Side-chain swaps in a minibinder against PreQ(1) synthase

The target was PreQ(1) synthase, a bacterial enzyme of the pathway that makes the modified tRNA base queuosine. The binder was a miniprotein of 63 residues. Every structure and binding effect described here was computed, and none was measured.

Target sequence: MAKWSETNMLKSIKNPTNEAYEIKLHAPEITFIGASEQPDFATANILFYPNDKVVELKSLKQYFYQFRETHISYERIINTVYDDLMETYSPKRIRIVMKFNVRGGITSELTIDSDWGVRGGKEEFKDWL

Starting binder sequence: GLLSRRRRPYVIEVQYKPGDRWLPAGLTRGYYTYAEAKRNAREVAAELREEYDQPVRPRVRRV

In silico complex, binder last:
């Protein structure tokens, strides 16, 4: 199976507490080469409930920069990012929403949640706009 | 430049149709050996053929 990312670019900081808290991360510009063979853009919102490790933000920025010249699909990039974050940080829960800028007037929004049902979510489409 | 300064000099590219641009794929930083890059190029192309349901040609390029 092909590797689409350098997982080891992600660095961590020790979580200073056993108390539960939420980390919201907004990545305003993730660039890559999409299906149209043209530069494409996404934003990512990451909801993160830490276990023992917390994201080191400079490394996360560099981690996203790795995709800027890579031809990769929407579905592959969000799943690659999810797998890498799960592997590196083992969070109690994570939710990733990526919004893709699509040519032709259609935008796509993909969501992965480590817990929401079987990640397909149902019941009221929880958090549906 | 010298090969020793580029620790991972092999990159993977893919092309959909003859004459189309070659697009970087796989690991952006490249691969250590031609053999490693070639293996990954085949896997990347296979995955893209499945995703887009069309022919994909892979290649390895030394940078």
């Amino acid at each position: 199976m092909a590797k689409w990312s350098e997982t080891n670019m992600l660095k961590s900081i020790k979580n200073p507490t056993n108390e539960a808290y939420e980390i919201k991360l907004h990545a305003p510009e993730i660039t890559f080469i999409g299906a149209s063979e043209q530069p494409d853009f996404a934003t990512a919102n990451i909801l993160f409930y830490p276990n023992d490790k917390v994201v080191e933000l400079k490394s996360l920025k560099q981690y996203f920069y790795q995709f800027r010249e890579t031809h990769i699909s929407y579905e592959r990039i969000i799943n690659t990012v999810y797998d890498d974050l799960m592997e590196t940080y083992s969070p109690k829960r994570i939710r990733i929403v990526m919004k893709f800028n699509v040519r032709g007037g259609i935008t796509s929004e993909l969501t992965i949640d480590s817990d929401w049902g079987v990640r397909g979510g149902k019941e009221e489409f929880k958090d549906w706009l | 430049g010298l090969l020793s300064r580029r620790r991972r000099p092999y990159v993977i590219e893919v092309q959909y149709k003859p004459g189309d641009r070659w697009l970087p794929a796989g690991l952006t930083r490249g691969y250590y050996t031609y053999a490693e890059a070639k293996r990954n190029a085949r896997e990347v192309a296979a995955e893209l053929r499945e995703e887009y349901d069309q022919p994909v040609r892979p290649r390895v390029r030394r940078v």

The site on the target joined its amino terminus, Met1 to Glu6, with Ala35, Glu37 and a stretch from Gln66 to Arg76 that included His71. The binder met this surface with its loops and first helix. Each mutant was made from the incumbent, the best design so far, and compared with it.

1. Given Arg8Glu and Tyr16Trp, the model expected diminished binding. The binder's Arg8 had formed a salt bridge with the target's Glu6, whereas glutamate made no steady contact. Trp16 kept the tyrosine's hydrogen bond and packing with the target's His71. The lost charge pair was the likelier cause, although the binder's Arg29 took up a bridge to Glu6.

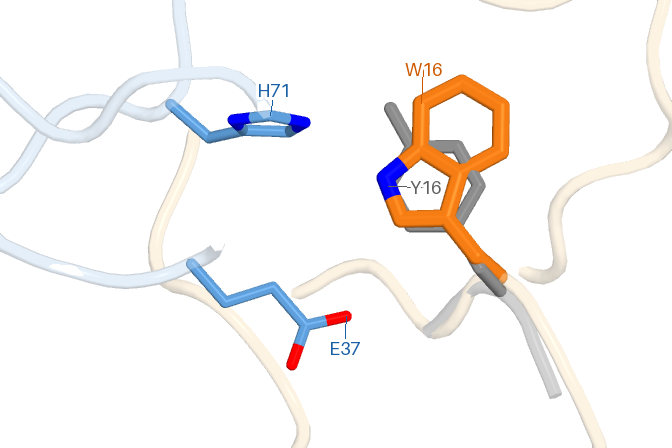
Tyr16Trp near the target's Glu37 and His71, with the old side chain gray, the new one orange and target residues blue. Throughout, dashed lines are the polar contacts of just the one model drawn; the text goes by what most predictions agree on, which may be fewer bonds.

2. With Arg8Asn and Leu27His, predicted binding was weaker than the incumbent's. The short, neutral Asn8 gave up the bridge to the target's Glu6. Leu27 had lain along the target's Lys3 to Glu6; histidine lost touch with Trp4 but hydrogen-bonded to Glu6 and, backbone to backbone, to Lys3. These new bonds apparently did not repay the losses.

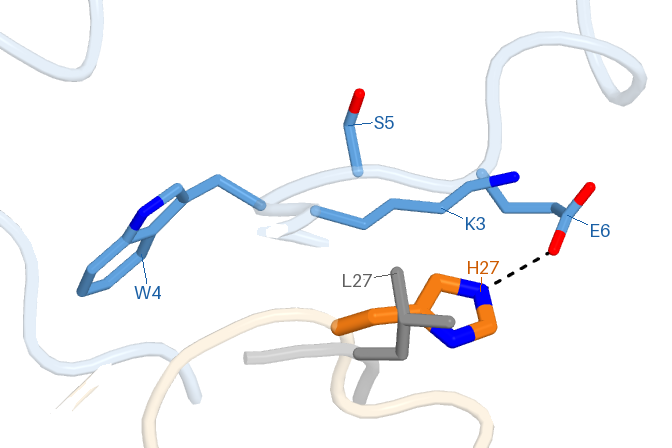
Leu27His beside the target's Lys3, Trp4, Ser5 and Glu6.

3. The mutant carrying Arg8Tyr and Leu48Met was predicted to be a weaker binder than the incumbent. Met48, in the first helix, rested against the target's Trp4 and His71 as leucine had, but Tyr8 found no lasting partner. The missing bridge to the target's Glu6 was common to all the mutants so far, which suggested that a positive charge at position 8 mattered, though none changed that position alone.

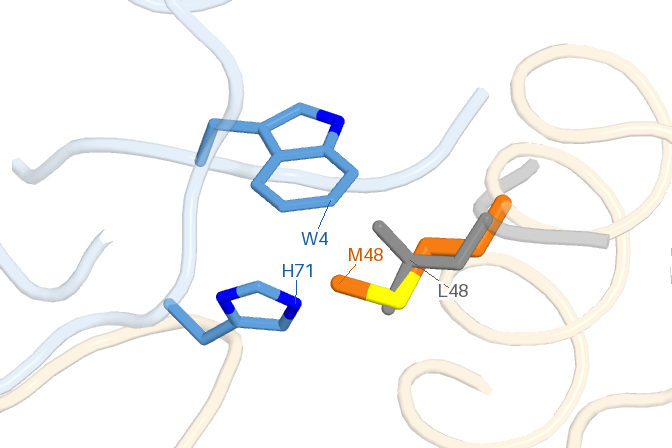
Leu48Met beside the target's Trp4 and His71.

4. With Tyr16Ile and Leu27Trp, the modelled grip on the target loosened greatly. No reliable bound arrangement emerged, so new contacts could not be read. Isoleucine could not offer the tyrosine's side-chain hydrogen bond to the target's His71, and tryptophan may have been too bulky beside the amino terminus, but the two effects could not be separated.

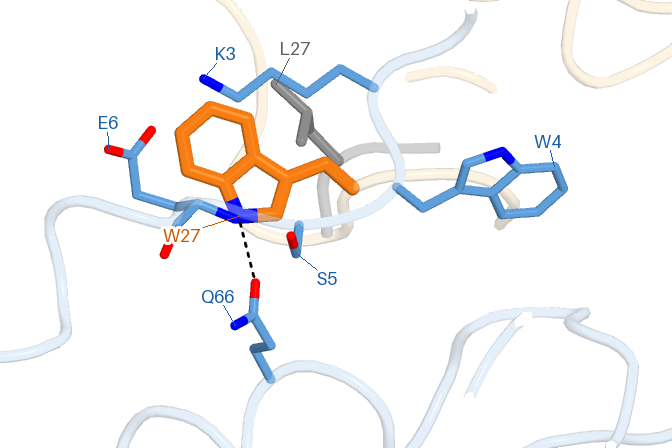
Leu27Trp with the target's Lys3 to Glu6 and Gln66.

5. The Tyr16Asp, Leu23Ile mutant was predicted to bind less strongly than the incumbent. Asp16 preserved the hydrogen bond and contact with the target's His71, while Ile23 added the target's Ile33 to leucine's partners, Glu37 and His71. Elsewhere, the binder's Thr28 lost its bond to the backbone of the target's Gln66. Placing another acid near the target's Glu37 may have been costly, but the contacts gave no clear explanation.

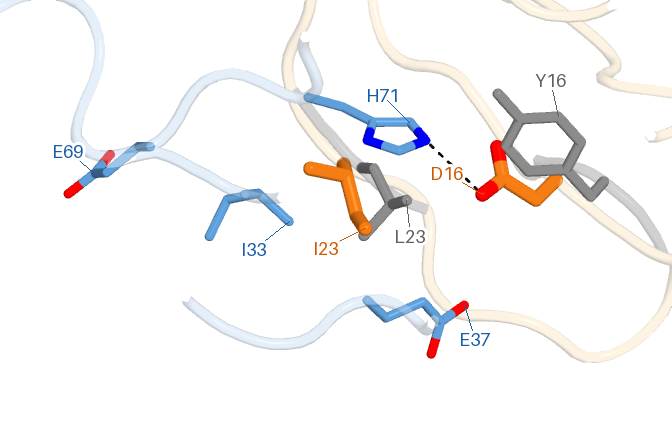
Leu23Ile and Tyr16Asp with the target's Ile33, Glu37, Glu69 and His71.

6. Given Glu47Leu alone, the model expected essentially unaltered binding. This helix glutamate had hydrogen-bonded to the target's Trp4 and Ala2 backbone and formed a salt bridge with Arg76. Leucine surrendered those bonds and leaned against Trp4 and Arg76 instead. Nonpolar contact seemingly made up the difference, but the swap was not kept.

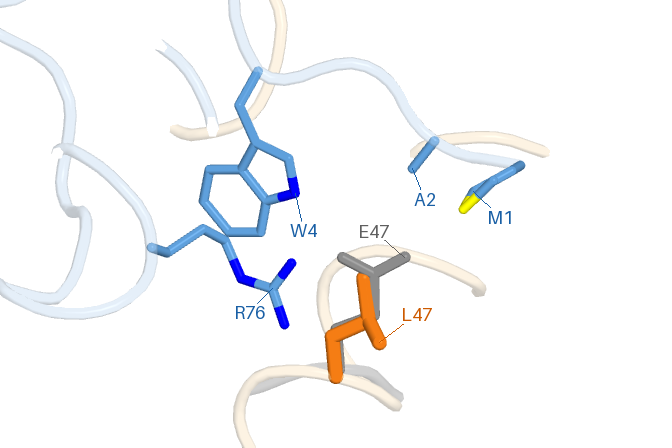
Glu47Leu with the target's Met1, Ala2, Trp4 and Arg76.

7. For Asn40Gln against the incumbent, predicted binding was stronger. Asn40, in the first helix, had only grazed the target's Ala2 and Lys3. Glutamine hydrogen-bonded to the backbone of Met1 and Lys3 and lay against Ala2, presumably because its extra methylene brought the amide within reach. As the only swap, it earned the credit, and this mutant became the incumbent.

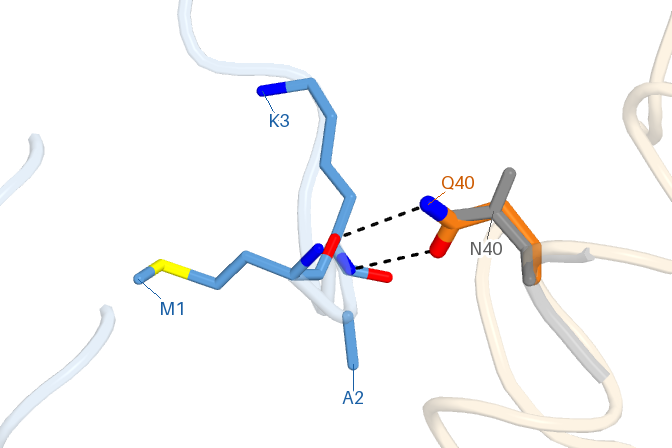
Asn40Gln beside the target's Met1, Ala2 and Lys3.

8. The mutant combining Arg8Phe, Leu23Val, Arg29Tyr and Tyr52Glu was predicted to be a far weaker binder. The model could not place it with confidence. It lacked both arginines near the target's Glu6 and had a shorter side chain facing Glu37 and His71, while the replaced Tyr52 had made only glancing contact. No single swap could be blamed.

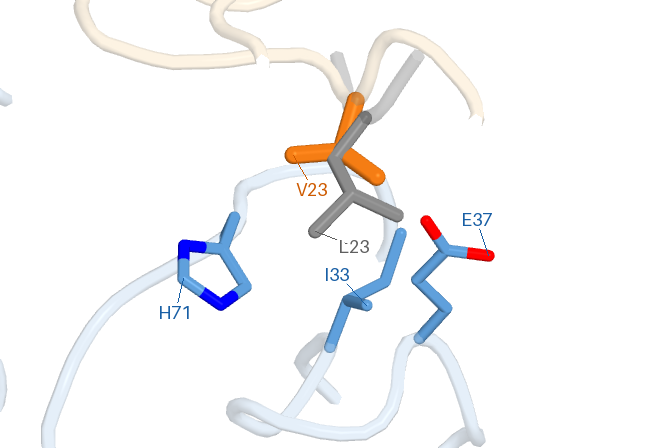
Leu23Val with the target's Ile33, Glu37 and His71.

9. With Thr28Ser and Glu47Asp, the predicted grip tightened. Ser28, in a loop, kept the bond to the backbone of the target's Gln66 and traded a hydrogen bond to Thr70 for contact with Glu69. Asp47 let go of the target's Ala2 but retained the Trp4 hydrogen bond and Arg76 bridge. A shorter acid might hold these with less loss of flexibility, although neither swap was tested alone. Both passed into the new incumbent.

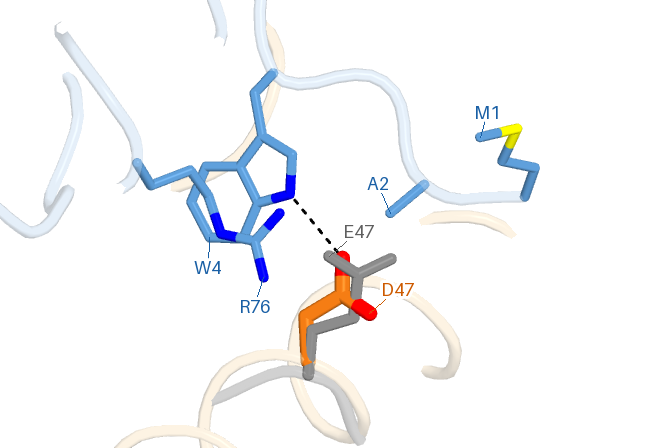
Glu47Asp with the target's Met1, Ala2, Trp4 and Arg76.

10. The mutant with Leu27Tyr, Arg29Tyr, Asp47Glu and Pro58Ala bound far less strongly than the incumbent in the model. Tyr27 added hydrogen bonds to the target's Lys3 and Glu6, Tyr29 exchanged a Glu6 salt bridge for contact with Met9 and Gln66, and Glu47 regained Ala2. Position 58 stayed out of the interface. Meanwhile the binder's Leu48 parted from the target's His71, and Gln40 from the Met1 backbone, so the larger side chains may have unseated the binder.

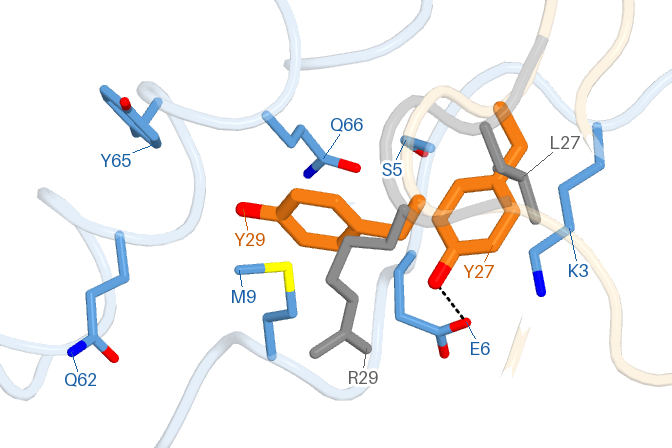
Leu27Tyr and Arg29Tyr with target residues including Lys3, Glu6, Met9 and Gln66.

11. Given Leu48Gln alone, the model expected greatly diminished binding. Leucine had spanned the target's Trp4 and His71. Glutamine still touched Trp4 but replaced the His71 packing with a hydrogen bond to that residue's backbone, and the binder's neighboring Asp47 lost its hold on Trp4. A polar amide was probably a poor substitute for a hydrocarbon next to these rings.

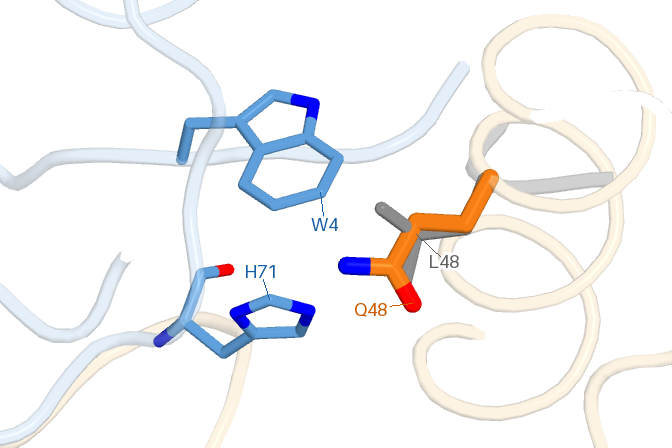
Leu48Gln beside the target's Trp4 and His71.

12. With Ala25Phe, Arg39Ser, Glu43Asp and Leu48Tyr, predicted binding was much weaker than the incumbent's. No dependable complex was obtained. New rings at positions 25 and 48 could have crowded the target's His71, and Asp43 shortened a side chain that had reached the backbone of Met1 and Ala2. Arg39 had made no steady contact. Crowding was plausible but unproven.

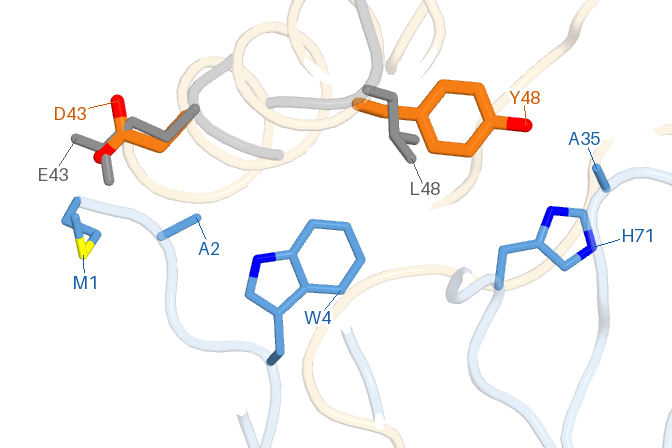
Glu43Asp and Leu48Tyr with the target's Met1, Ala2, Trp4, Ala35 and His71.

13. The Arg8Lys, Val14Tyr, Glu43Met, Asp47Glu mutant was predicted to be a much weaker binder. Lys8 kept the bridge to the target's Glu6, and Glu47 kept Trp4 and Arg76. Met43 still touched the target's Met1 and Ala2 but lost the bonds to their backbone, while Tyr14, in a strand, lost valine's faint contact with His71. The binder's Glu51 also came near the like-charged Glu75 of the target. These modest changes did not readily explain so large a fall.

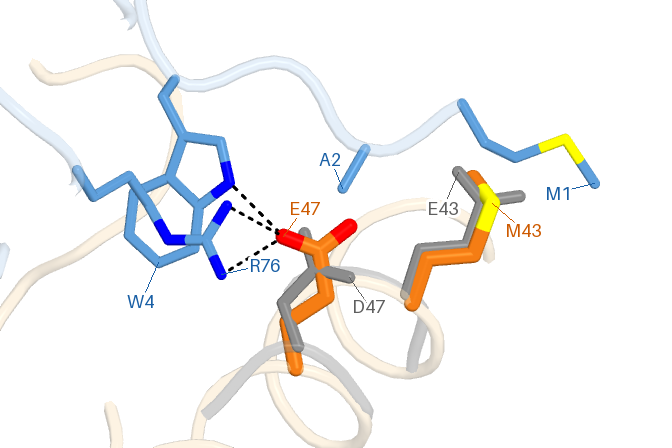
Asp47Glu and Glu43Met with the target's Met1, Ala2, Trp4 and Arg76.

14. With Pro24Arg, Arg29Leu, Glu43Ala and Val44Ala, the modelled grip tightened. Arg24, in a loop, gave up proline's contact with the target's Ile33 but formed a salt bridge with Glu69 and kept the backbone bond to His71. Leu29 lay against the target's Glu6 instead of pairing charges with it. Ala43 touched only the target's Ala2, and Ala44 stayed against Trp4. The binder's Asp47 now reached the target's Met1 and Ala2 backbone, although Gln40 lost its bond to Met1. The new bridge and a less bulky helix face may both have helped, and all four swaps entered the incumbent together.

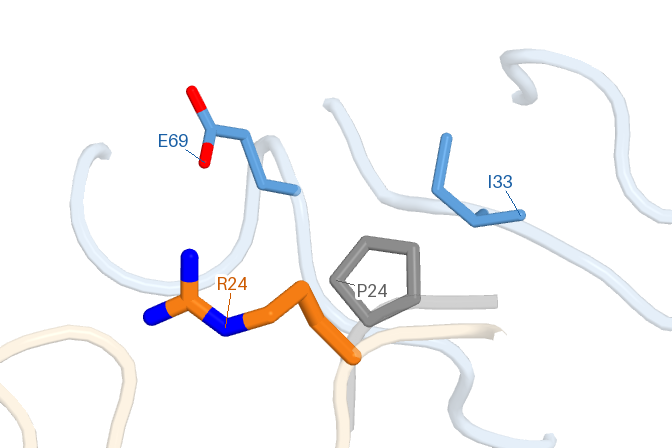
Pro24Arg with the target's Ile33 and Glu69.

15. The mutant with Ala25Pro, Ala43Ile, Leu48His and Glu51Gln was predicted to bind far less strongly than the incumbent. Its position on the target was left uncertain. The swaps altered residues resting on the target's Trp4, Ala2 and His71, and removed the charge by which Glu51 had paired with Arg76. Any of these could have contributed.

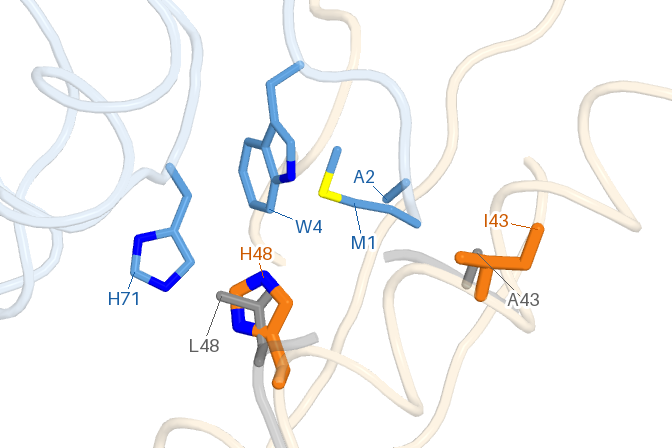
Ala43Ile and Leu48His with the target's Met1, Ala2, Trp4 and His71.

16. Given Leu23His and Tyr52Gln, the model expected diminished binding. His23 stayed against the target's His71 but lost leucine's contact with Glu37. Gln52 merely brushed His71, where tyrosine had also brushed Ala35 and Ser73. Reduced coverage of the site was a possible cause, and the incumbent stood.

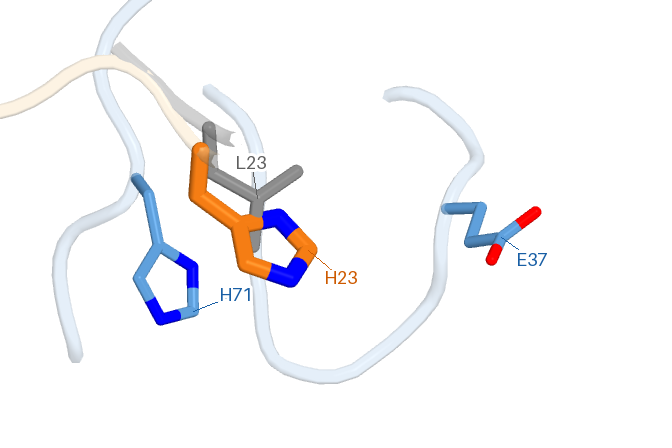
Leu23His beside the target's Glu37 and His71.

The best design overall was mutant 14, which carried Pro24Arg, Thr28Ser, Arg29Leu, Asn40Gln, Glu43Ala, Val44Ala and Glu47Asp. It was predicted to bind far better than the starting design, with a confidently modelled interface.

Final binder sequence: GLLSRRRRPYVIEVQYKPGDRWLRAGLSLGYYTYAEAKRQARAAAADLREEYDQPVRPRVRRV

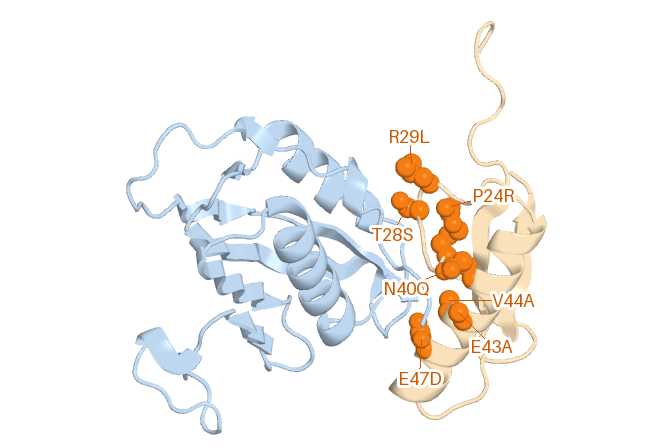
The whole final complex, with the target pale blue, the binder pale orange and side chains that differ from the start as orange spheres.

For this target, the predictions favored leucine at binder position 48, against the target's Trp4 and His71, and glutamine at 40, long enough to reach the amino-terminal backbone. Single swaps supported both. On less direct evidence, they favored complementary charges: arginine at 8 and 24 for the target's Glu6 and Glu69, and Asp47 and Glu51 for its Arg76, although leucine served as well as glutamate at 47. The best design also kept Tyr16 and Leu23 against the target's His71 and Leu27 along its amino terminus, with Leu29 beside Glu6 and small side chains at 25, 28, 43 and 44.

The clearest thing to avoid was a polar amide at position 48. Rings at 27 or 48 and loss of the charge at 8 also accompanied weaker predicted binding, always alongside other swaps. New hydrogen bonds alone were no assurance of a better prediction, especially when they came at the expense of packing against the target's Trp4 or His71.